# Mutating a nanobody against Cmr5

The target was Cmr5 from Desulfobacterales, a protein associated with the type III-B CRISPR module; the sequence used may represent a single domain. The site was a helical surface, made from residues near the N-terminus and a stretch towards the C-terminus.

Target sequence: MLKNQKYSDAVFFSINGLANEDKMTAKRYKSLCKRSGGIFRTVGLVQFVTFIEAKGKKEKHYAWLSEHLRTEMDKVGALKSKGTEDYLANIRRLNLPEYMQASRNMLTLLQWHKRIGEILIEGTADDTEGE

Starting nanobody (VHH): EVQLVESGGGLVQTGDSLRLSCAASGSETPFVLVAWFRQAPGKQRELVARVFGEDNIAYADFAKVRFTISRDTAKQTVYLQMSSLRPEDTAVYYCAVVDDYGAYWGQGTQVTVSS

The predicted pose of the binder on its target:
């Protein structure tokens, strides 16, 4: 209940912040949001964050998702953030119960990205595999 | 599964008003986001108006003065009140909603505004 509102609010804030950004990049971000939950389910938390951050060094829409998820995880109280340079280290320091909870929290955020991105981000995302 | 049915479209003249309705069924959770979009022939679908939560409302520039989005949560219905209609408003109008389980689109209702 309140947990879902906190998550949807955090994601809405991130996506609403893209309103004045480049339209072509926003379409790619929408497509990434549509696919990201599937990637996450396949590779898990550490590998997913590593992948998104590595791609974000060269592709702006991945950089947006990396920054959005980092700030959203902080907002929902799942993982404190100090910028991207410390984020993977913070994930690697989690004990098993913390890691499993952070994984569930990340998946919840990714699902909201897919849902809200589908409605709020202009253009189509149909040049990628659907989820 | 959530299903959305738009109604209230039709042929009207410049300056007329229309009220579009979007009746939702099958949702087990409240809608976090509700929106109206439109698509004119040969153009991309564009946002008209949306409500996030209870009162976070935004409109496209063309709609800010002339259109009002509202909702009746008890009836699970979303409305778009359109006034001072112009030929440029001719389009298929779609409603869209987000709940805890997904994003859903209606089939659309045609609005045609003649000179």

Every structure and outcome here reflects a computer prediction, with nothing measured at the bench. Both chains are numbered sequentially, without an antibody numbering scheme.

In the starting model, the nanobody's CDR2 faced target Ser8, Asp9, Phe12 and Asn16. CDR1, CDR3 and part of the framework covered target Asn4, Trp112, Arg115, Glu118, Ile119 and Leu120. Each mutant was made from the current lead, initially this starting design, and compared with it.

## 1. Phe52Asp

Checked in silico, Phe52Asp looked like a major downgrade and was dropped. The CDR2 phenylalanine had rested against target Ser8, Asp9 and Phe12, whereas the mutant could not be placed reliably on the target. Aspartate removed a broad ring and would have brought a negative charge near target Asp9, both plausible reasons for the loss.

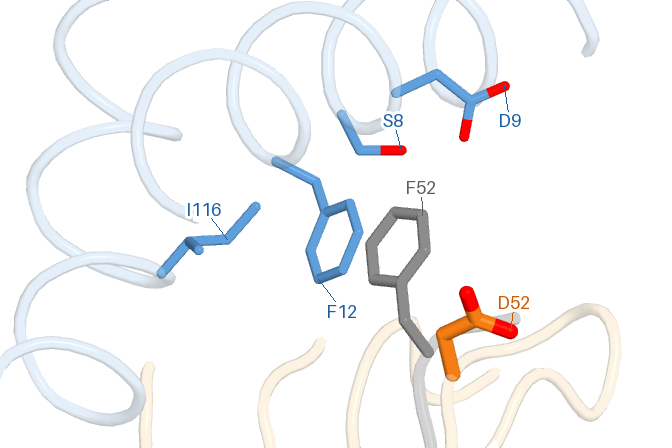
Phe52Asp laid onto the earlier design's pose, with the old side chain gray, the new one orange, and target Ser8, Asp9, Phe12 and Ile116 blue. In every panel, a dashed line is a polar contact in that particular model; the text goes by what most predictions agree on, which may be fewer bonds.

## 2. Ala103Gly

Against the current lead, the predicted hold of Ala103Gly was far looser, so alanine stayed. This CDR3 residue had touched target Arg115, Glu118 and Ile119, and without its methyl group no convincing complex emerged. Glycine probably left a gap at that surface and may also have made the loop more flexible.

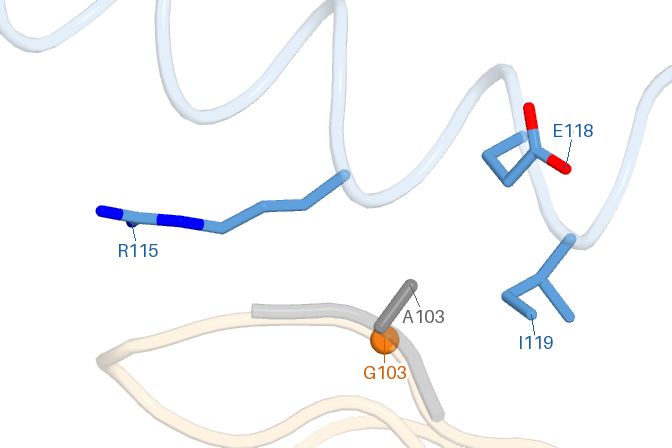
Ala103Gly beside target Arg115, Glu118 and Ile119.

## 3. Val32Leu

The Val32Leu mutant was expected to bind much less tightly than the current lead and was set aside. Val32, in CDR1, had leaned on target Trp112; with leucine, the binding orientation became uncertain. Both residues are hydrophobic, so shape was the likelier problem, since leucine reaches farther and branches one carbon later.

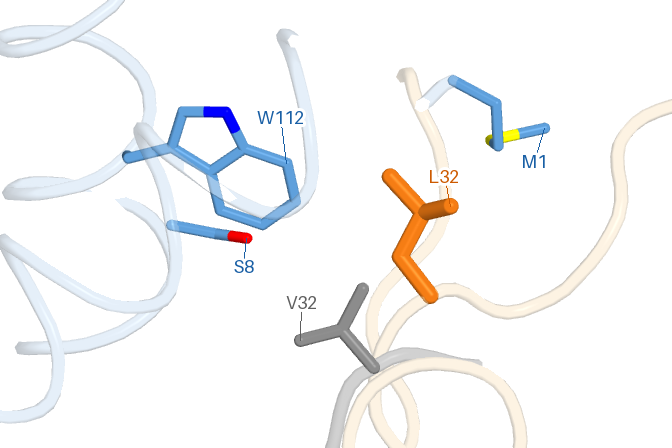
Val32Leu with target Met1, Ser8 and Trp112.

## 4. Glu28Asp

In silico, Glu28Asp looked like a wash, and the current lead stood. Neither acid made a persistent contact with the target from this CDR1 position. Shortening the side chain while keeping its charge apparently changed little that mattered to the interface.

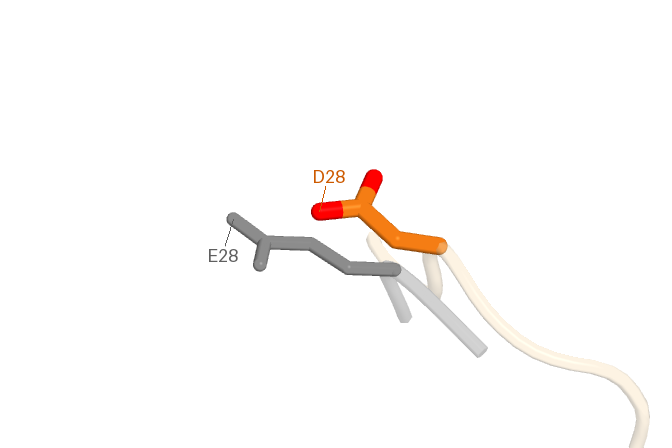
Glu28Asp, with no target residue near enough to be drawn.

## 5. Asp100Tyr

The modelled grip of Asp100Tyr was far firmer, and it became the current lead. Asp100, in CDR3, had lain against target Asn4 and Trp112, hydrogen bonding to Asn4 and, through its backbone, to target Arg115. Tyrosine kept the Trp112 contact and the backbone bond but gave up the side-chain bond to Asn4.

That bond was evidently dispensable. A short carboxylate, which is costly to strip of water, may have sat poorly beside the tryptophan, but the contacts alone did not explain so large a gain.

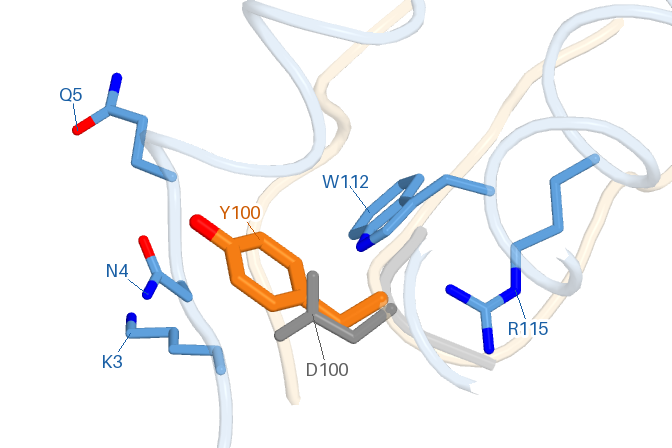
Asp100Tyr among target Lys3, Asn4, Gln5, Trp112 and Arg115.

## 6. Gly102Leu

Gly102Leu was predicted to bind far more weakly than the current lead and was not kept. At this CDR3 position, glycine and leucine both only grazed target Arg115. The neighbouring nanobody Tyr101 even gained a backbone hydrogen bond to that arginine, so lost contacts were not the explanation. Glycine can adopt backbone angles that strain other residues, and the loop may have relied on that freedom.

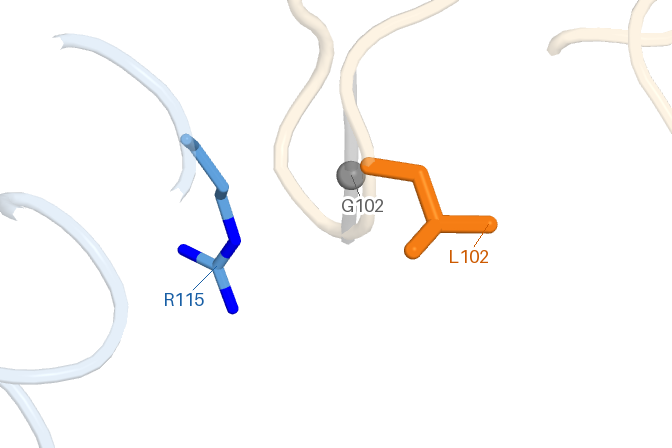
Gly102Leu next to target Arg115.

## 7. Phe52Tyr

Phe52Tyr came out of the computation as an upgrade and took over as the current lead, retaining Tyr100. Phenylalanine had contacted target Asp9 and Phe12. Tyrosine preserved those contacts and added hydrogen bonds to target Ser8 and Asp9, involving both their side chains and their backbone.

The only chemical difference was a hydroxyl group. The gain most likely came from placing it among polar partners while the ring stayed against Phe12.

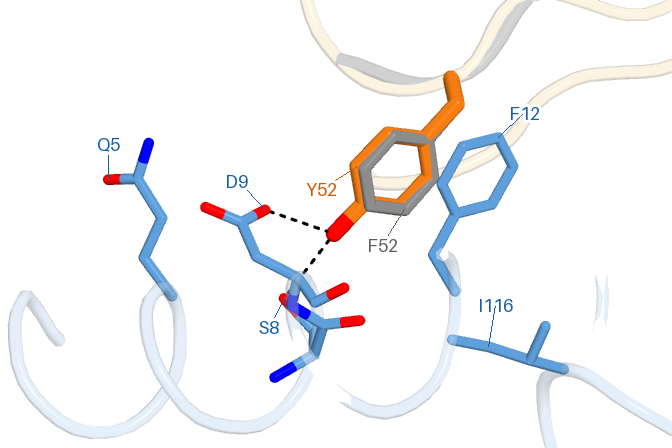
Phe52Tyr with target Gln5, Ser8, Asp9, Phe12 and Ile116.

## 8. Val98Trp

Relative to the current lead, Val98Trp had a far looser predicted hold and was discarded. Val98, at the base of CDR3, had fitted against target Arg115 and Ile119, but the mutant found no well-defined binding mode. The indole was probably too large for the space and kept the two surfaces from closing.

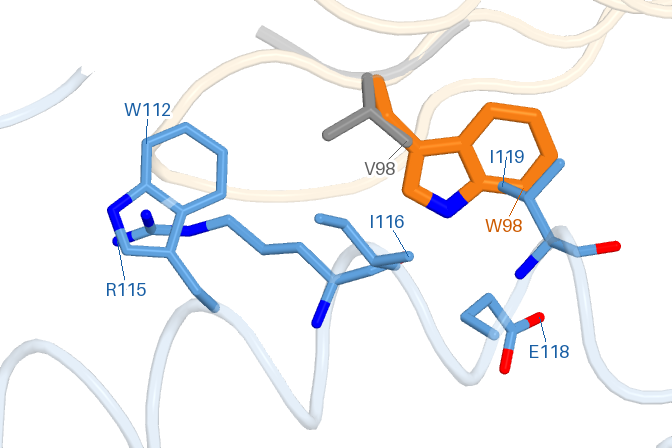
Val98Trp laid onto the earlier design's pose, near target Trp112, Arg115, Ile116, Glu118 and Ile119.

## 9. Tyr100Glu

Tyr100Glu was expected to bind about as well as the current lead, which kept its tyrosine. In the lead's model, Tyr100 touched target Asn4 and Trp112 and made the backbone bond to target Arg115. Glutamate retained the Trp112 contact and the backbone bond, and hydrogen bonded to Asn4.

Negative charge alone was therefore an unlikely explanation for aspartate's poorer showing. Glutamate's extra methylene may have let it lie along the tryptophan with its charge held farther out.

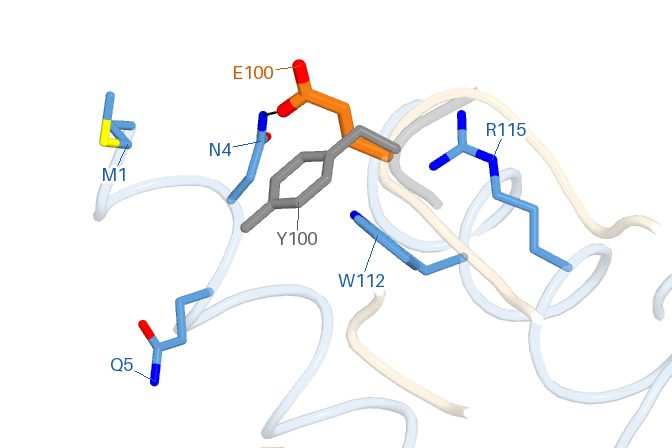
Tyr100Glu with target Met1, Asn4, Gln5, Trp112 and Arg115.

## 10. Tyr101Leu

Modelled in the complex, Tyr101Leu looked like an even trade and was not adopted. Tyr101, in CDR3, had only brushed target Arg115, and leucine did the same. The ring and its hydroxyl seemed to contribute little that an aliphatic side chain could not.

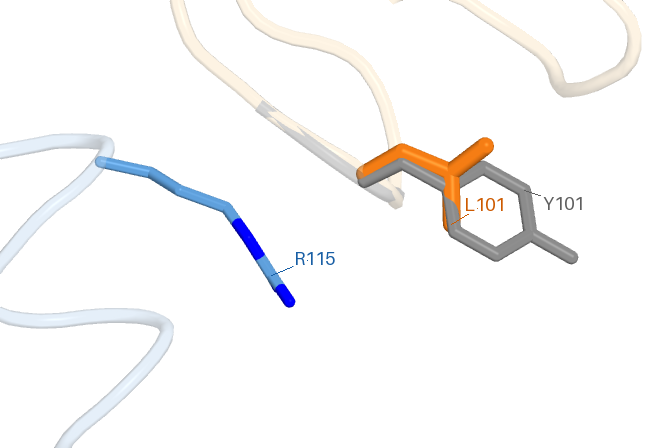
Tyr101Leu beside target Arg115.

## 11. Tyr101Gly

The computed hold of Tyr101Gly was neither firmer nor looser than that of the current lead, so Tyr101 remained. Contact with target Arg115 was marginal before and after. That the whole side chain could go without an evident cost suggested it bore little of the load, despite being next to an interface residue.

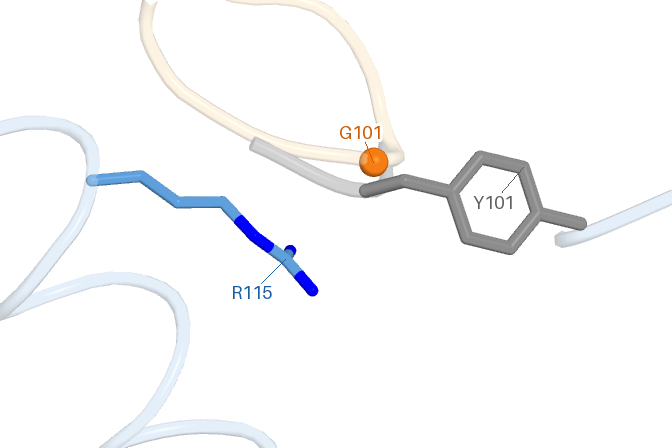
Tyr101Gly beside target Arg115.

## 12. Asp99Met

Asp99Met was predicted to bind much like the current lead and was not carried forward. Both residues sat at the fringe of target Trp112 and Arg115. With methionine in this CDR3 position, the nanobody shifted on the target and its Val98 came into contact with Trp112, but the rearrangement brought no net advantage.

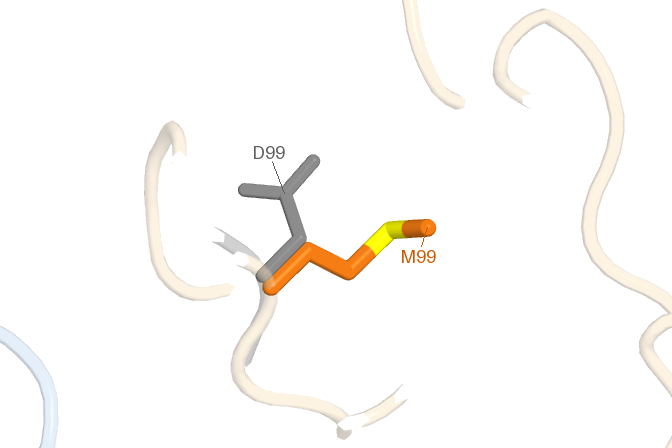
Asp99Met, with no target residue close enough to be shown.

## 13. Gly102Lys

Checked computationally, Gly102Lys looked like a downgrade, and glycine was retained. Lysine, like glycine, hardly reached target Arg115, and nanobody Tyr101 again picked up a backbone hydrogen bond to it.

Charge repulsion from the arginine could not be the general explanation, because neutral leucine had suffered the larger predicted loss. A loop that preferred glycine would fit both results, though the contacts did not establish this.

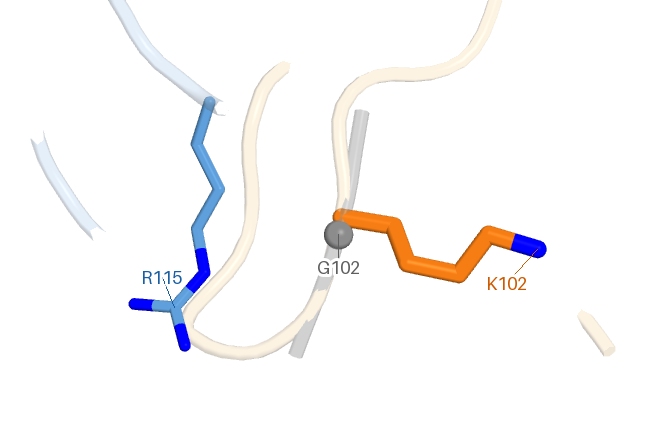
Gly102Lys next to target Arg115.

## 14. Tyr100Phe

Set against the current lead, Tyr100Phe had an essentially unchanged predicted grip and did not replace it. Phenylalanine kept the contacts with target Asn4 and Trp112 and the backbone bond to target Arg115, and also reached target Met1. Neither that extra contact nor the missing hydroxyl appeared to matter, in contrast to position 52, where the hydroxyl had helped.

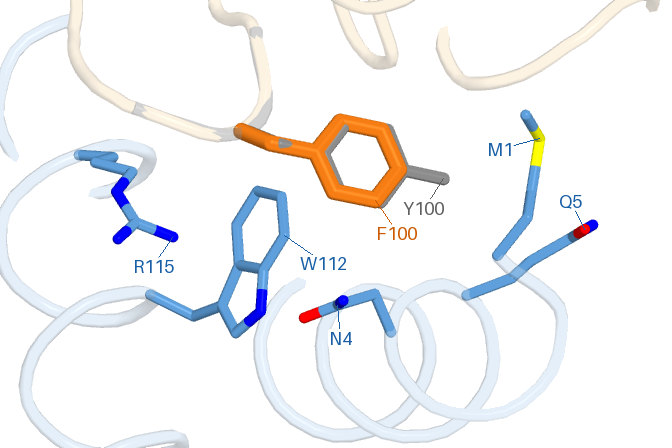
Tyr100Phe among target Met1, Asn4, Gln5, Trp112 and Arg115.

## 15. Tyr100Asn

The Tyr100Asn mutant was expected to match the current lead in binding, and tyrosine stayed. Asparagine reproduced its contacts with target Asn4 and Trp112 and its backbone bond to target Arg115.

With tyrosine, phenylalanine, glutamate and asparagine all comparable, the earlier gain could hardly be credited to an aromatic ring. Aspartate's particular combination of short reach and charge may have been the liability, although it was never retried alongside nanobody Tyr52.

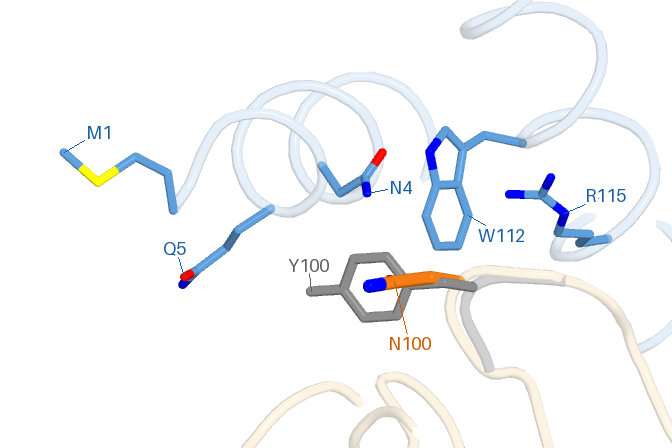
Tyr100Asn with target Met1, Asn4, Gln5, Trp112 and Arg115.

## 16. Ala103Val

In silico, Ala103Val looked like an improvement and became the current lead, keeping Tyr52 and Tyr100. In the preceding lead, alanine had touched target Glu118 and Ile119; valine reached target Arg115 as well. Elsewhere, nanobody Arg50 lost its contact with target Leu120, and nanobody Val98 lost its contact with Ile119.

The ordering of glycine, alanine and valine suggested that modest hydrophobic bulk paid off here. Valine probably filled the space against Ile119 and the aliphatic stems of the two charged residues well enough to outweigh those losses.

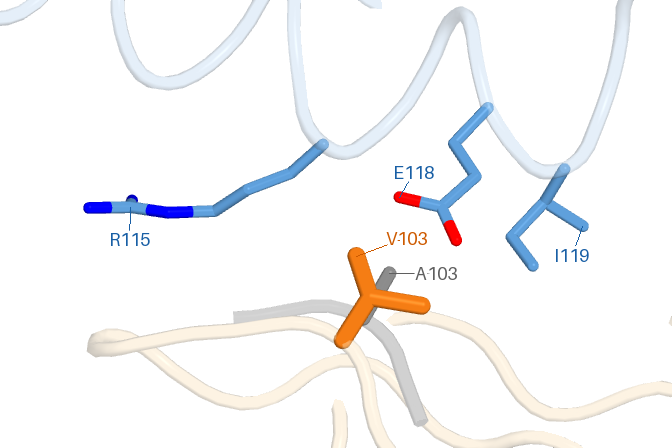
Ala103Val against target Arg115, Glu118 and Ile119.

## 17. Tyr52Asn

Compared with the current lead, the modelled hold of Tyr52Asn was far looser, and the mutation was rejected. Tyrosine had hydrogen bonded to target Ser8 and Asp9 while lying against Asp9 and Phe12; with asparagine, the prediction no longer settled on a credible arrangement.

Asparagine is neutral, so repulsion from Asp9 could not account for both this result and the earlier aspartate one. The common feature was loss of the ring, which probably supplied both the packing surface and the reach.

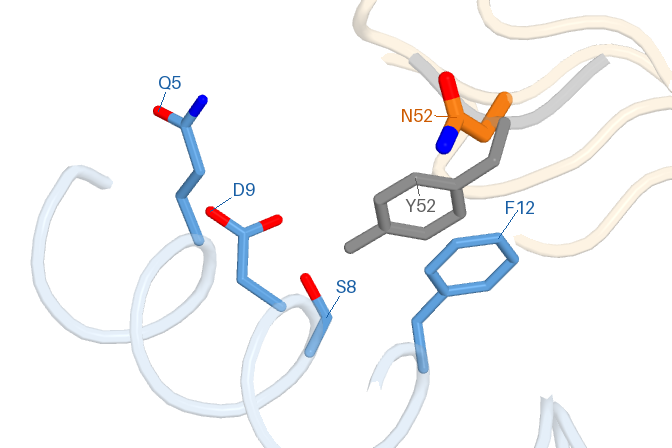
Tyr52Asn laid onto the earlier design's pose, near target Gln5, Ser8, Asp9 and Phe12.

## 18. Asn56Ser

Asn56Ser was predicted to bind about as tightly as the current lead, which was left unchanged. Asn56, in CDR2, had rested on target Phe12, and the shorter serine only skimmed it. This contact appeared to be peripheral, perhaps because nanobody Arg50 and Tyr52 already covered that ring.

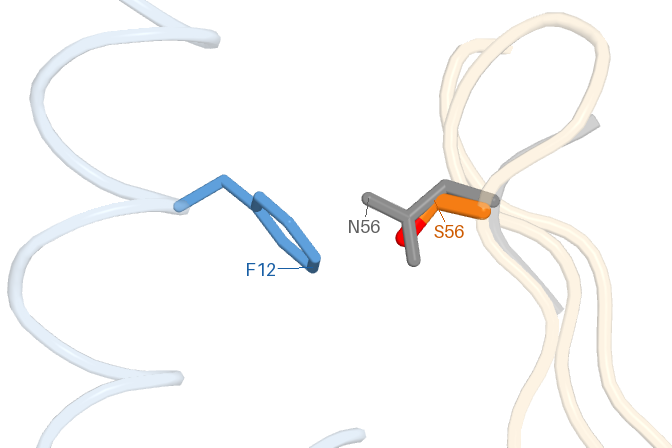
Asn56Ser beside target Phe12.

## The final design and what Cmr5 asked of it

The best design was Phe52Tyr/Asp100Tyr/Ala103Val. It had a confidently modelled interface and was predicted to bind far better than the starting nanobody.

Final sequence: EVQLVESGGGLVQTGDSLRLSCAASGSETPFVLVAWFRQAPGKQRELVARVYGEDNIAYADFAKVRFTISRDTAKQTVYLQMSSLRPEDTAVYYCAVVDYYGVYWGQGTQVTVSS

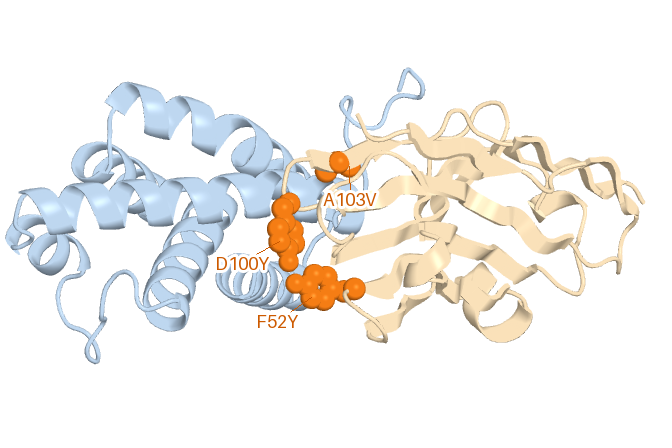
The whole final complex, with the target pale blue, the nanobody pale orange, and the side chains that differ from the start as orange spheres.

The predictions favored an aromatic ring at nanobody position 52 against target Phe12, preferably tyrosine, whose hydroxyl could reach target Ser8 and Asp9. Across the rest of the site they favored compact hydrophobic side chains: nanobody Val32 on target Trp112, Val98 on target Arg115, and Val103 against target Arg115, Glu118 and Ile119. Position 100 accepted varied side chains beside Trp112, all of which kept the backbone bond to Arg115.

The final interface also included nanobody Leu33, Phe37 and Trp105 around target Ile119, with hydrogen bonds from Trp105 to target Glu118 and from nanobody Arg50 to target Asn16. These nanobody residues were never mutated, so their importance remained untested. Positions 28, 56, 99 and 101 tolerated the changes tried, without benefit.

On the nanobody, the predictions argued against short polar residues at 52, larger side chains at 32 and 98, aspartate at 100, replacing the glycine at 102, and introducing one at 103.